# Editing a minibinder against a Roadblock/LAMTOR2 domain protein

The target is a Roadblock/LAMTOR2 domain-containing protein from Chloroflexota bacteria, and the sequence used here may be just one domain of it. Its site is a largely helical surface that mixes greasy and positively charged side chains.

Target sequence: MNTLETLIQEIRNELGADFISTDIVGMDGLSIAGGSANPDFDAAKASARFAMVMNLAAKSSDKMNMGAVDHNLVTTDQAYVITRFLGDNSYYWGLAITRNAVLGLAYILMDDYAERIWEAIPR

The starting design, a 94-residue minibinder: GPDIAYAAYLILRAVNEASANVSRRGRERGLSSEEILERMFVLSLKGTRYLDEMDTDPDPLRVGRDAVAELNRLANDDDAFDALLAEARAELAS

Modelled complex:
């Protein structure tokens, strides 16, 4: 199991029943690693769609001179979906968790893993 | 410059307002969460295209005003939005 797969498994274990899905996604919308609690989850579609959200945020912030975008939060009836830029913002990390999750703990977990995930991306 | 920054603000605000309207109207129509999210993602793409247009257009304020007008029209016209969505789906399938 490669380093990204190991880190993803650790994240799934930490979140337990609150975990829904995660993907490490290039800004072209292509996922390079991930996993889901639901085998029918369409990771490719979700990854491409959230790349559109992250692109809008990054481009609008740049044109507005607001600086680098850190993350985005989408809240649905079913989930919190956090998308967070990694390293030089060439990739983003998507994490979906249940509405029962404590959102602050999810942010702490992502802060703890972000650099290791970025360093493990083959490039 | 300051005109580009203001136009980008107008576009982002219009996307956010259109997304809120589309979400509310979609729920009133009985659309699924997936169908509503698809519409929000299409609005994000359209906003990005207006931002890109400013890279080659000498009048960013006009681009911003055009984006506001078009996004408001789409947010308030289900038939117009459904046509946009059908076009976007066709482009992705090709």
């Amino acid at each position: 199991m490669n380093t990204l797969e190991t880190l993803i498994q650790e994240i799934r274990n930490e979140l337990g029943a609150d975990f829904i899905s995660t993907d490490i996604v290039g800004m072209d919308g292509l996922s390079i690693a991930g996993g889901s609690a639901n085998p029918d989850f369409d990771a490719a579609k979700a990854s491409a769609r959230f790349a559109m959200v992250m692109n809008l945020a990054a481009k609008s912030s740049d044109k507005m001179n607001m600086g680098a975008v850190d993350h985005n939060l989408v809240t649905t009836d079913q989930a919190y979906v956090i998308t967070r830029f990694l390293g030089d913002n060439s990739y983003y990390w998507g994490l979906a968790i249940t509405r029962n999750a404590v959102l602050g703990l999810a942010y702490i977990l992502m802060d703890d893993y972000a650099e290791r995930i970025w360093e493990a991306i083959p490039r | 410059g300051p005109d580009i920054a203001y136009a980008a603000y107008l576009i982002l605000r219009a996307v956010n307002e259109a997304s809120a309207n589309v979400s509310r109207r979609g729920r009133e129509r009985g659309l699924s969460s997936e169908e509503i999210l698809e519409r929000m993602f299409v609005l994000s793409l359209k906003g990005t295209r207006y931002l890109d247009e400013m890279d080659t257009d000498p009048d960013p304020l006009r681009v911003g005003r055009d984006a506001v007008a078009e996004l408001n029209r789409l947010a308030n016209d289900d038939d117009a939005f459904d046509a946009l969505l059908a076009e976007a789906r066709a482009e992705l399938a090709s």

The target presents Met52, Val53, Leu56 and Met64 among the basic Lys45, Arg49, Lys59 and Lys63. The binder faces them with its first and second helices. All structures and outcomes here are model predictions, and experiments might show something different.

Each variant is made from the best design so far and compared with it. Edited residues always belong to the binder, and the residues they contact belong to the target. Edits come in pairs, so an outcome reflects both.

## I4E and G47A

In the binder's first helix, Ile4 rests against the target's Lys63. Gly47, in the second, only grazes Leu56. With glutamate and alanine in their places, predicted binding is weaker. The variant has no reliable pose, so contacts cannot tell us why, and the starting design stays.

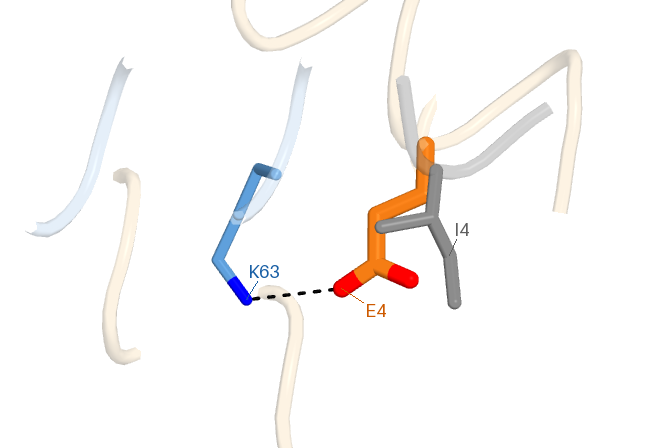
I4E beside the target's Lys63, with the old side chain gray, the new one orange and target residues blue. In every panel, a dashed line is a polar contact in that particular model; the text follows the consensus of the predictions, so the two can differ.

## F41A and S44K

Both edits lie in the second helix, where Phe41 covers the target's Arg49, Phe50 and Val53, and Ser44 meets Leu56. The score is essentially unchanged, and neither edit is kept. Ala41 holds only Arg49, while Lys44 reaches Val53 as well as Leu56. The binder's Leu12 loses Leu56, and its Glu34 loses a salt bridge to Lys45. Lysine's long hydrocarbon stem may replace some of the packing lost with the ring.

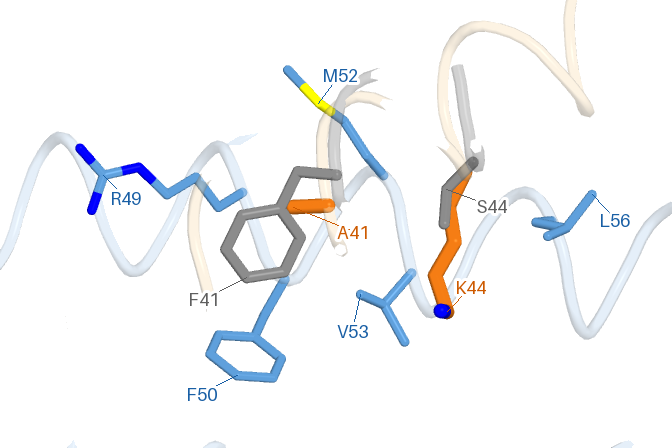
F41A and S44K with the target's Arg49, Phe50, Met52, Val53 and Leu56.

## I4S and A8T

Ile4 and Ala8, a helical turn apart, both lean on the target's Lys63. Changing them to serine and threonine gives a variant that is inferior by the score. It cannot be placed with confidence, though polar hydroxyl groups may be poor substitutes for hydrocarbon against the lysine's stem.

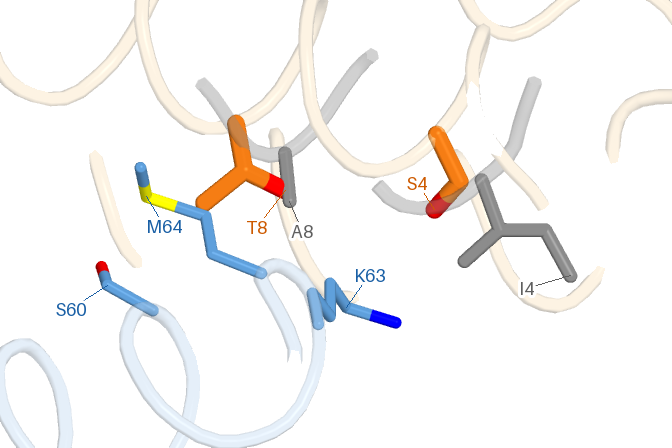
A8T and I4S near the target's Ser60, Lys63 and Met64.

## L45G and T48I

In the second helix, Leu45 barely reaches the target's Met52, and Thr48 lies against Lys59. Predicted binding stays about level, so the starting design remains the reference. Gly45 is just as marginal a contact, while Ile48 shifts to Met52 and Leu56. That greasy pairing looks suitable, but any benefit may be offset by the lost Lys59 contact or by glycine's flexibility.

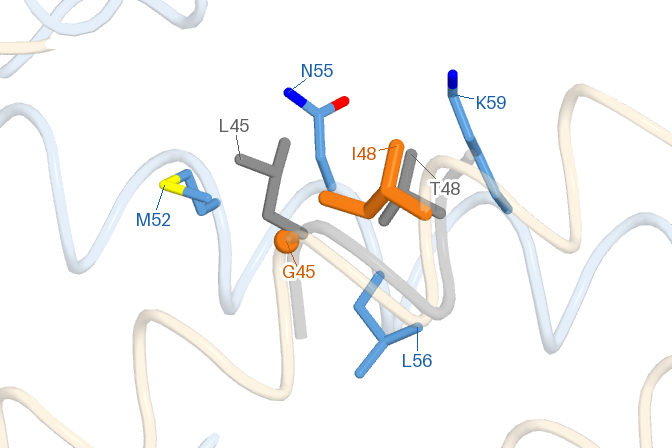
T48I and L45G with the target's Met52, Asn55, Leu56 and Lys59.

## I4E and S44I

Glutamate again replaces Ile4, which sits on the target's Lys63, now alongside isoleucine for Ser44, which touches Leu56. The modelled interface improves, and both edits are carried forward.

Glu4 still packs against Lys63 and adds a salt bridge to it. Ile44 spans Met52 and Leu56. Elsewhere, the binder's Phe41 gains Met52 and its Asp52 settles against Lys59, while its Leu12 and Val15 ease off Leu56 and its Glu38 stops packing on Arg49. Charge pairing and better hydrophobic cover are both plausible causes. Since I4E also appeared in a weaker variant, its companion edit seems to matter.

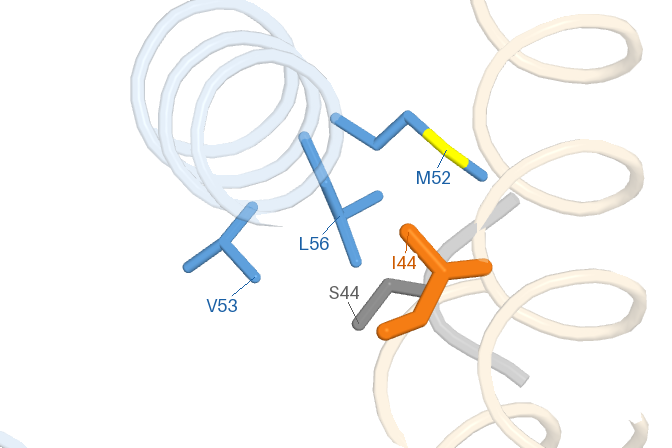
S44I beside the target's Met52, Val53 and Leu56.

## I44M and D52P

Ile44 now covers the target's Met52 and Leu56, while the binder's Asp52 packs against Lys59 and forms a salt bridge with it. With methionine and proline, predicted binding is much weaker, and no trustworthy pose emerges. Proline removes the charge and tends to break helices, although methionine may share the blame.

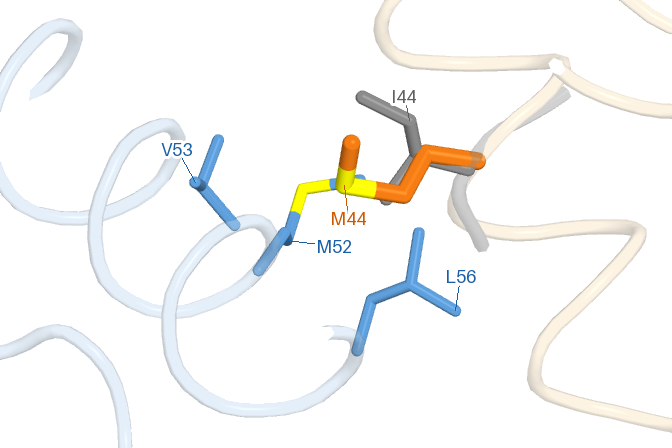
I44M, laid onto the earlier design's pose, with the target's Met52, Val53 and Leu56.

## V15F and L51S

Val15, in the first helix, only brushes the target's Leu56. Leu51, in the second, sits against Lys59 and Ser60. The variant is far inferior by the score, and its placement is uncertain. Serine may leave a gap where leucine fitted, or phenylalanine may crowd the space around position 15.

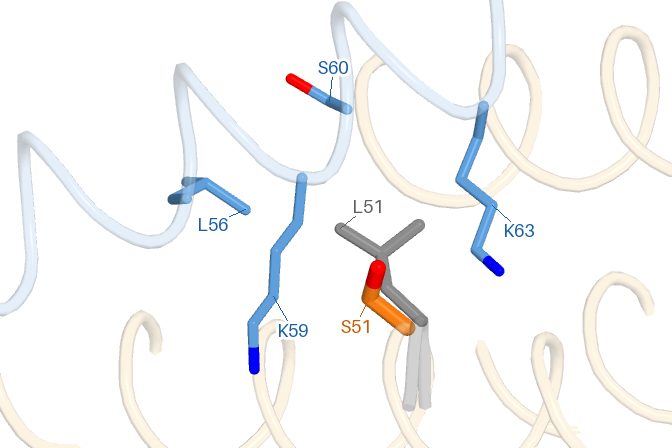
L51S, laid onto the earlier design's pose, near the target's Leu56, Lys59, Ser60 and Lys63.

## E34S and F41I

Glu34 forms salt bridges with the target's Lys45 and Arg49, and Phe41 spreads over Arg49, Met52 and Val53. After these edits the modelled interface deteriorates. Ser34 hardly touches Arg49, and Ile41 keeps that arginine alone. The binder's Leu37 and Leu45 move onto Arg49 and Met52 respectively, but its Asp52 no longer packs on Lys59. Losing both charge pairing and the ring's reach probably outweighs the gains.

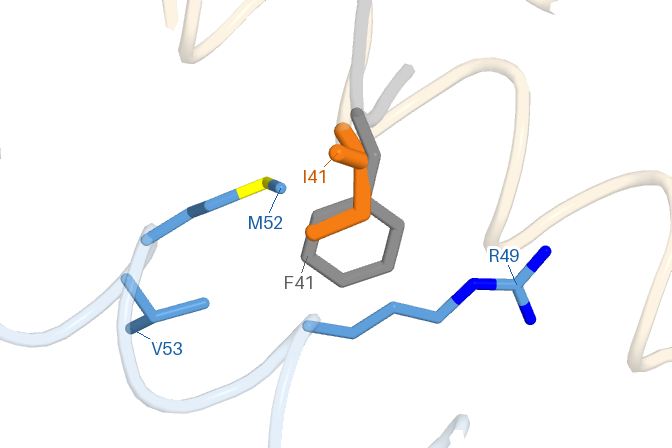
F41I with the target's Arg49, Met52 and Val53.

## E4A and I44L

Alanine replaces Glu4, which packs and pairs with the target's Lys63, and leucine replaces Ile44 over Met52 and Leu56. Predicted binding is far weaker, with no dependable pose to inspect. Alanine cannot form the salt bridge, and leucine, though the same size as isoleucine, branches at a different carbon. Either could matter.

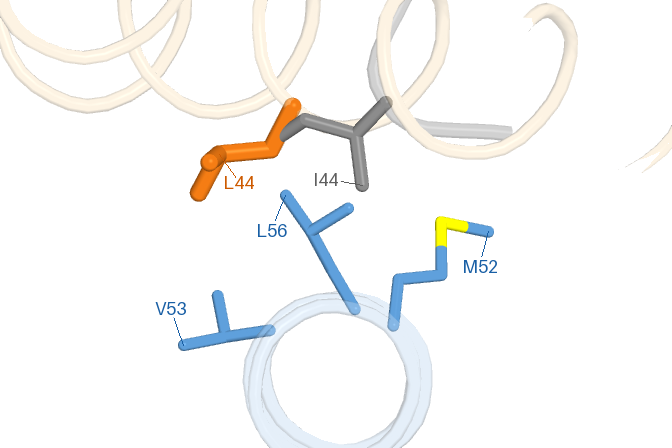
I44L beside the target's Met52, Val53 and Leu56.

## A5Y and I44W

Ala5, in the first helix, skims the target's Lys63, Met64 and Asn65, while Ile44 lies on Met52 and Leu56. With aromatic residues at both positions, the modelled interface deteriorates sharply. The binder's position is unresolved, so crowding by the large rings is only a guess.

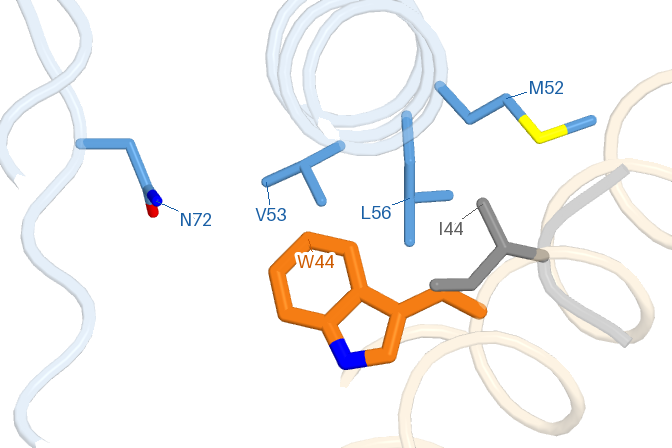
I44W with the target's Met52, Val53, Leu56 and Asn72.

## L51K and D52W

These neighbours in the binder both contact the target's Lys59: Leu51 also touches Ser60, and Asp52 supplies a salt bridge. By the score, the variant is greatly inferior. It lacks a convincing pose, but adding a positive charge and removing a negative one beside the target's lysines is likely to be unfavorable.

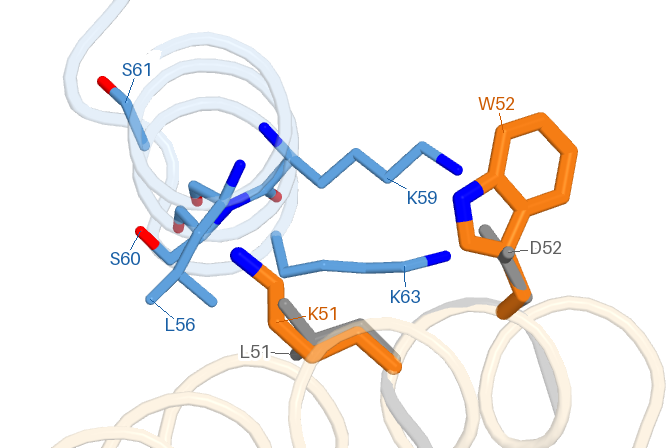
L51K and D52W, laid onto the earlier design's pose, near the target's Leu56, Lys59, Ser60, Ser61 and Lys63.

## G47A and T48I

Gly47 makes glancing contact with the target's Leu56, and Thr48 rests on Lys59. With alanine and isoleucine, predicted binding is stronger, and this becomes the best design so far.

Ala47 still only grazes Leu56, but Ile48 adds Met52 and Leu56 while retaining Lys59. Isoleucine probably extends the greasy surface begun by the binder's Ile44, and alanine may steady the helix. Neither edit brought a gain in its earlier pairing, so their effects may depend on context.

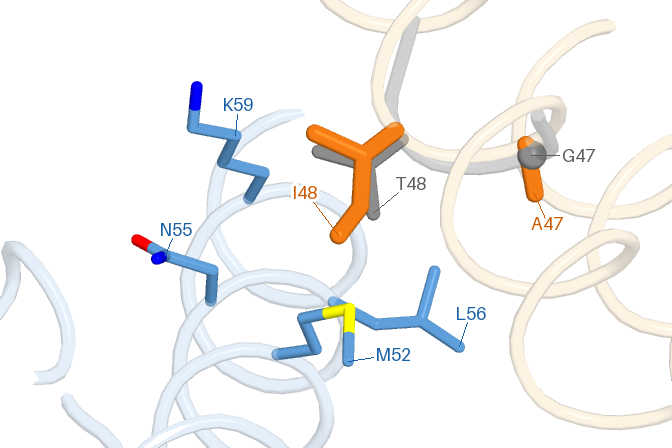
T48I and G47A with the target's Met52, Asn55, Leu56 and Lys59.

## L37I and M54K

Near opposite ends of the second helix, Leu37 lightly touches the target's Arg49 and Met54 lies against Lys63. The modelled interface deteriorates badly, leaving no credible pose. Lys54 could repel Lys63, and isoleucine at 37 may suit the helix less well than leucine.

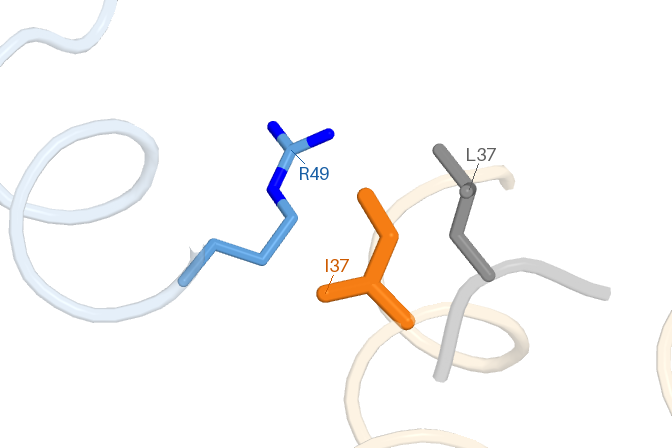
L37I beside the target's Arg49.

## L12M and L45G

In the best design so far, Leu12 of the first helix contacts the target's Leu56 and Ser60, while Leu45 remains at the fringe of Met52. This variant is superior by the score, and both edits are kept.

Met12 has the same partners as leucine, Gly45 stays peripheral, and the binder's Ile48 loses Lys59. These contacts do not explain the gain, though flexible methionine may fit its space more comfortably.

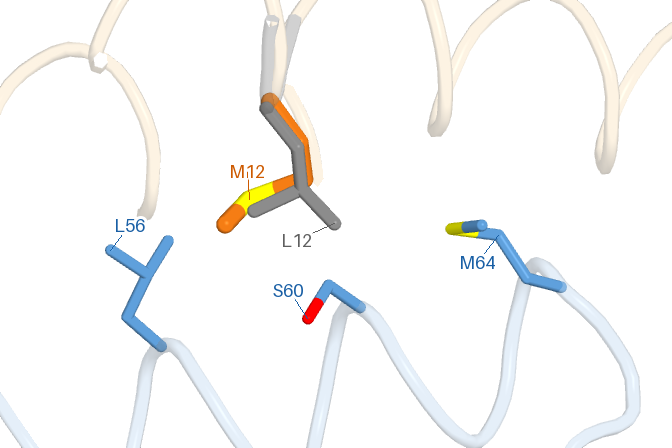
L12M with the target's Leu56, Ser60 and Met64.

## A8P and F41L

Ala8 nestles against the target's Lys63 and Met64, and Phe41 covers Arg49, Met52 and Val53. Predicted binding becomes much weaker with proline and leucine, and the complex cannot be modelled confidently. Proline may distort the first helix, while leucine offers less surface than the ring.

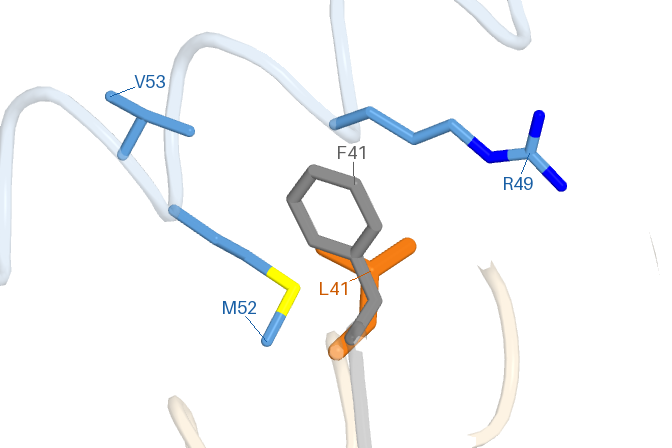
F41L beside the target's Arg49, Met52 and Val53.

## I48S and D52E

Ile48 lies on the target's Met52 and Leu56, and the binder's Asp52 pairs with Lys59. The edited design is inferior by the score. Glu52 preserves both the packing and the salt bridge, whereas Ser48 trades its greasy contacts for a hydrogen bond to the target's Asn55. That trade is the likelier cause, since an exposed hydrogen bond often repays little of the packing it replaces.

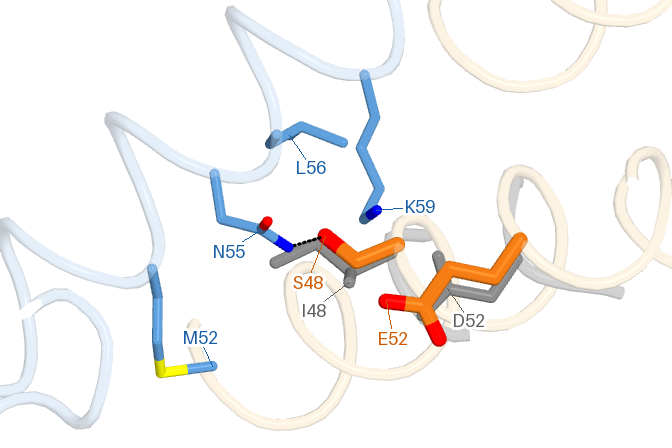
I48S and D52E with the target's Met52, Asn55, Leu56 and Lys59.

## I48Y and L51F

Aromatic rings replace Ile48, over the target's Met52 and Leu56, and Leu51, against Lys59 and Ser60. The modelled interface deteriorates severely. Without a reliable pose the reason is uncertain, but rings on successive turns may be too bulky for the helices to lie close together.

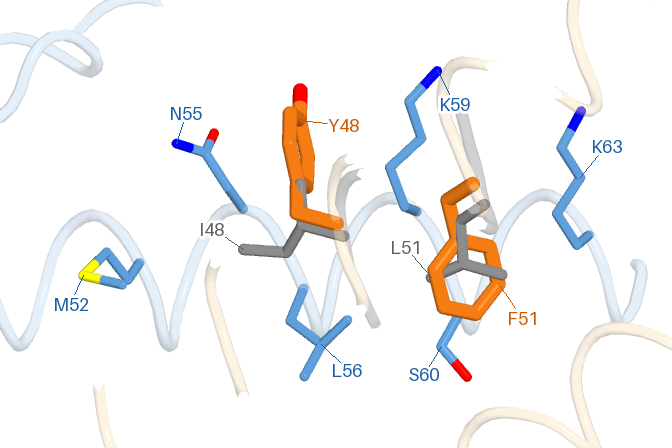
L51F and I48Y near the target's Met52, Asn55, Leu56, Lys59, Ser60 and Lys63.

## F41V and I44V

Valine replaces both Phe41, on the target's Arg49, Met52 and Val53, and Ile44, on Met52 and Leu56. Predicted binding is far weaker. Val41 loses Val53, Val44 keeps its partners, and the binder's Ile48 regains Lys59. Such modest contact changes understate the outcome; perhaps two smaller side chains touch much the same residues but fill the space poorly.

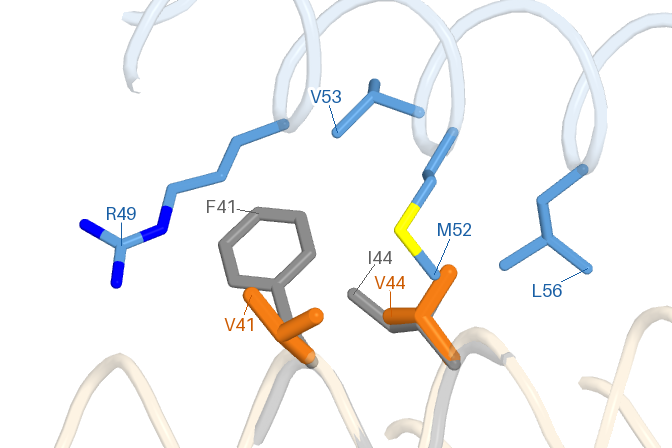
F41V and I44V with the target's Arg49, Met52, Val53 and Leu56.

## A5F and I44M

Ala5 sits just within reach of the target's Lys63, Met64 and Asn65, and Ile44 covers Met52 and Leu56. This variant is far inferior by the score. Yet Phe5 packs against Met64, Met44 adds Val53, and the binder's Ile48 reaches Lys59 again. The visible cost is the salt bridge between the binder's Glu4 and Lys63, which the neighbouring ring may disturb. Extra contacts need not mean a better fit.

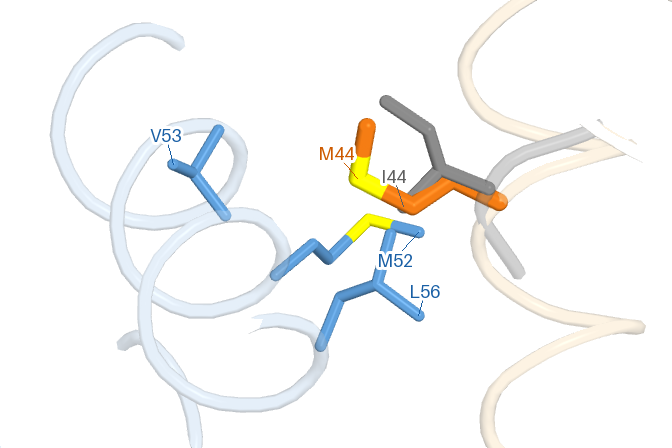
I44M beside the target's Met52, Val53 and Leu56.

## The final design

The best design overall carries I4E, L12M, S44I, L45G, G47A and T48I. It is far superior to the start by the score, and its interface is predicted with confidence.

Final sequence: GPDEAYAAYLIMRAVNEASANVSRRGRERGLSSEEILERMFVLIGKAIRYLDEMDTDPDPLRVGRDAVAELNRLANDDDAFDALLAEARAELAS

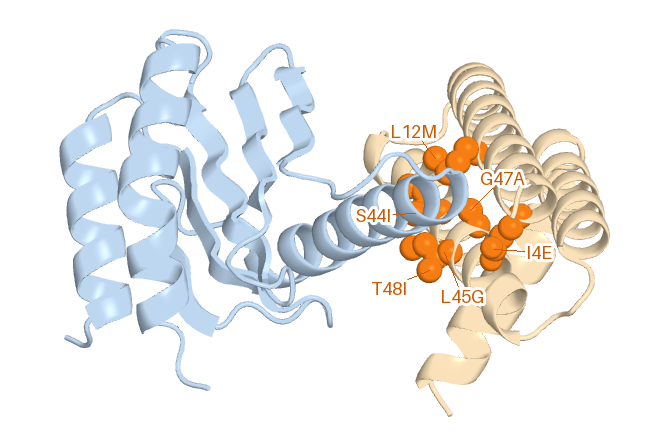
The whole final complex, with the target pale blue, the binder pale orange and side chains that differ from the start as orange spheres.

## What this target wants

The predictions favor a snug hydrophobic centre over the target's Met52, Val53 and Leu56, supplied by the binder's Phe41, Ile44 and Ile48. Met12 and Leu51 extend that packing toward the target's Ser60, while a small Ala8 and Met54 meet Lys63. Shape appears to matter: once Ile44 is in place, every variant replacing it or Phe41 fares worse, although each includes a second edit.

Around this centre, the predictions favor acidic binder residues facing the target's positive charges: Glu34 for Lys45 and Arg49, Asp52 for Lys59, and Glu4 and Asp55 for Lys63. Glutamate at binder position 52 also makes the salt bridge, but shows no benefit in its pairing.

They disfavor variants with proline in the contacting helices, lysine at binder positions 51 or 54, serine at 48 or 51, or new aromatic rings at 5, 15, 44, 48, 51 or 52. Because no edit is tested alone, these are patterns across pairs, and any one substitution may behave differently in another setting.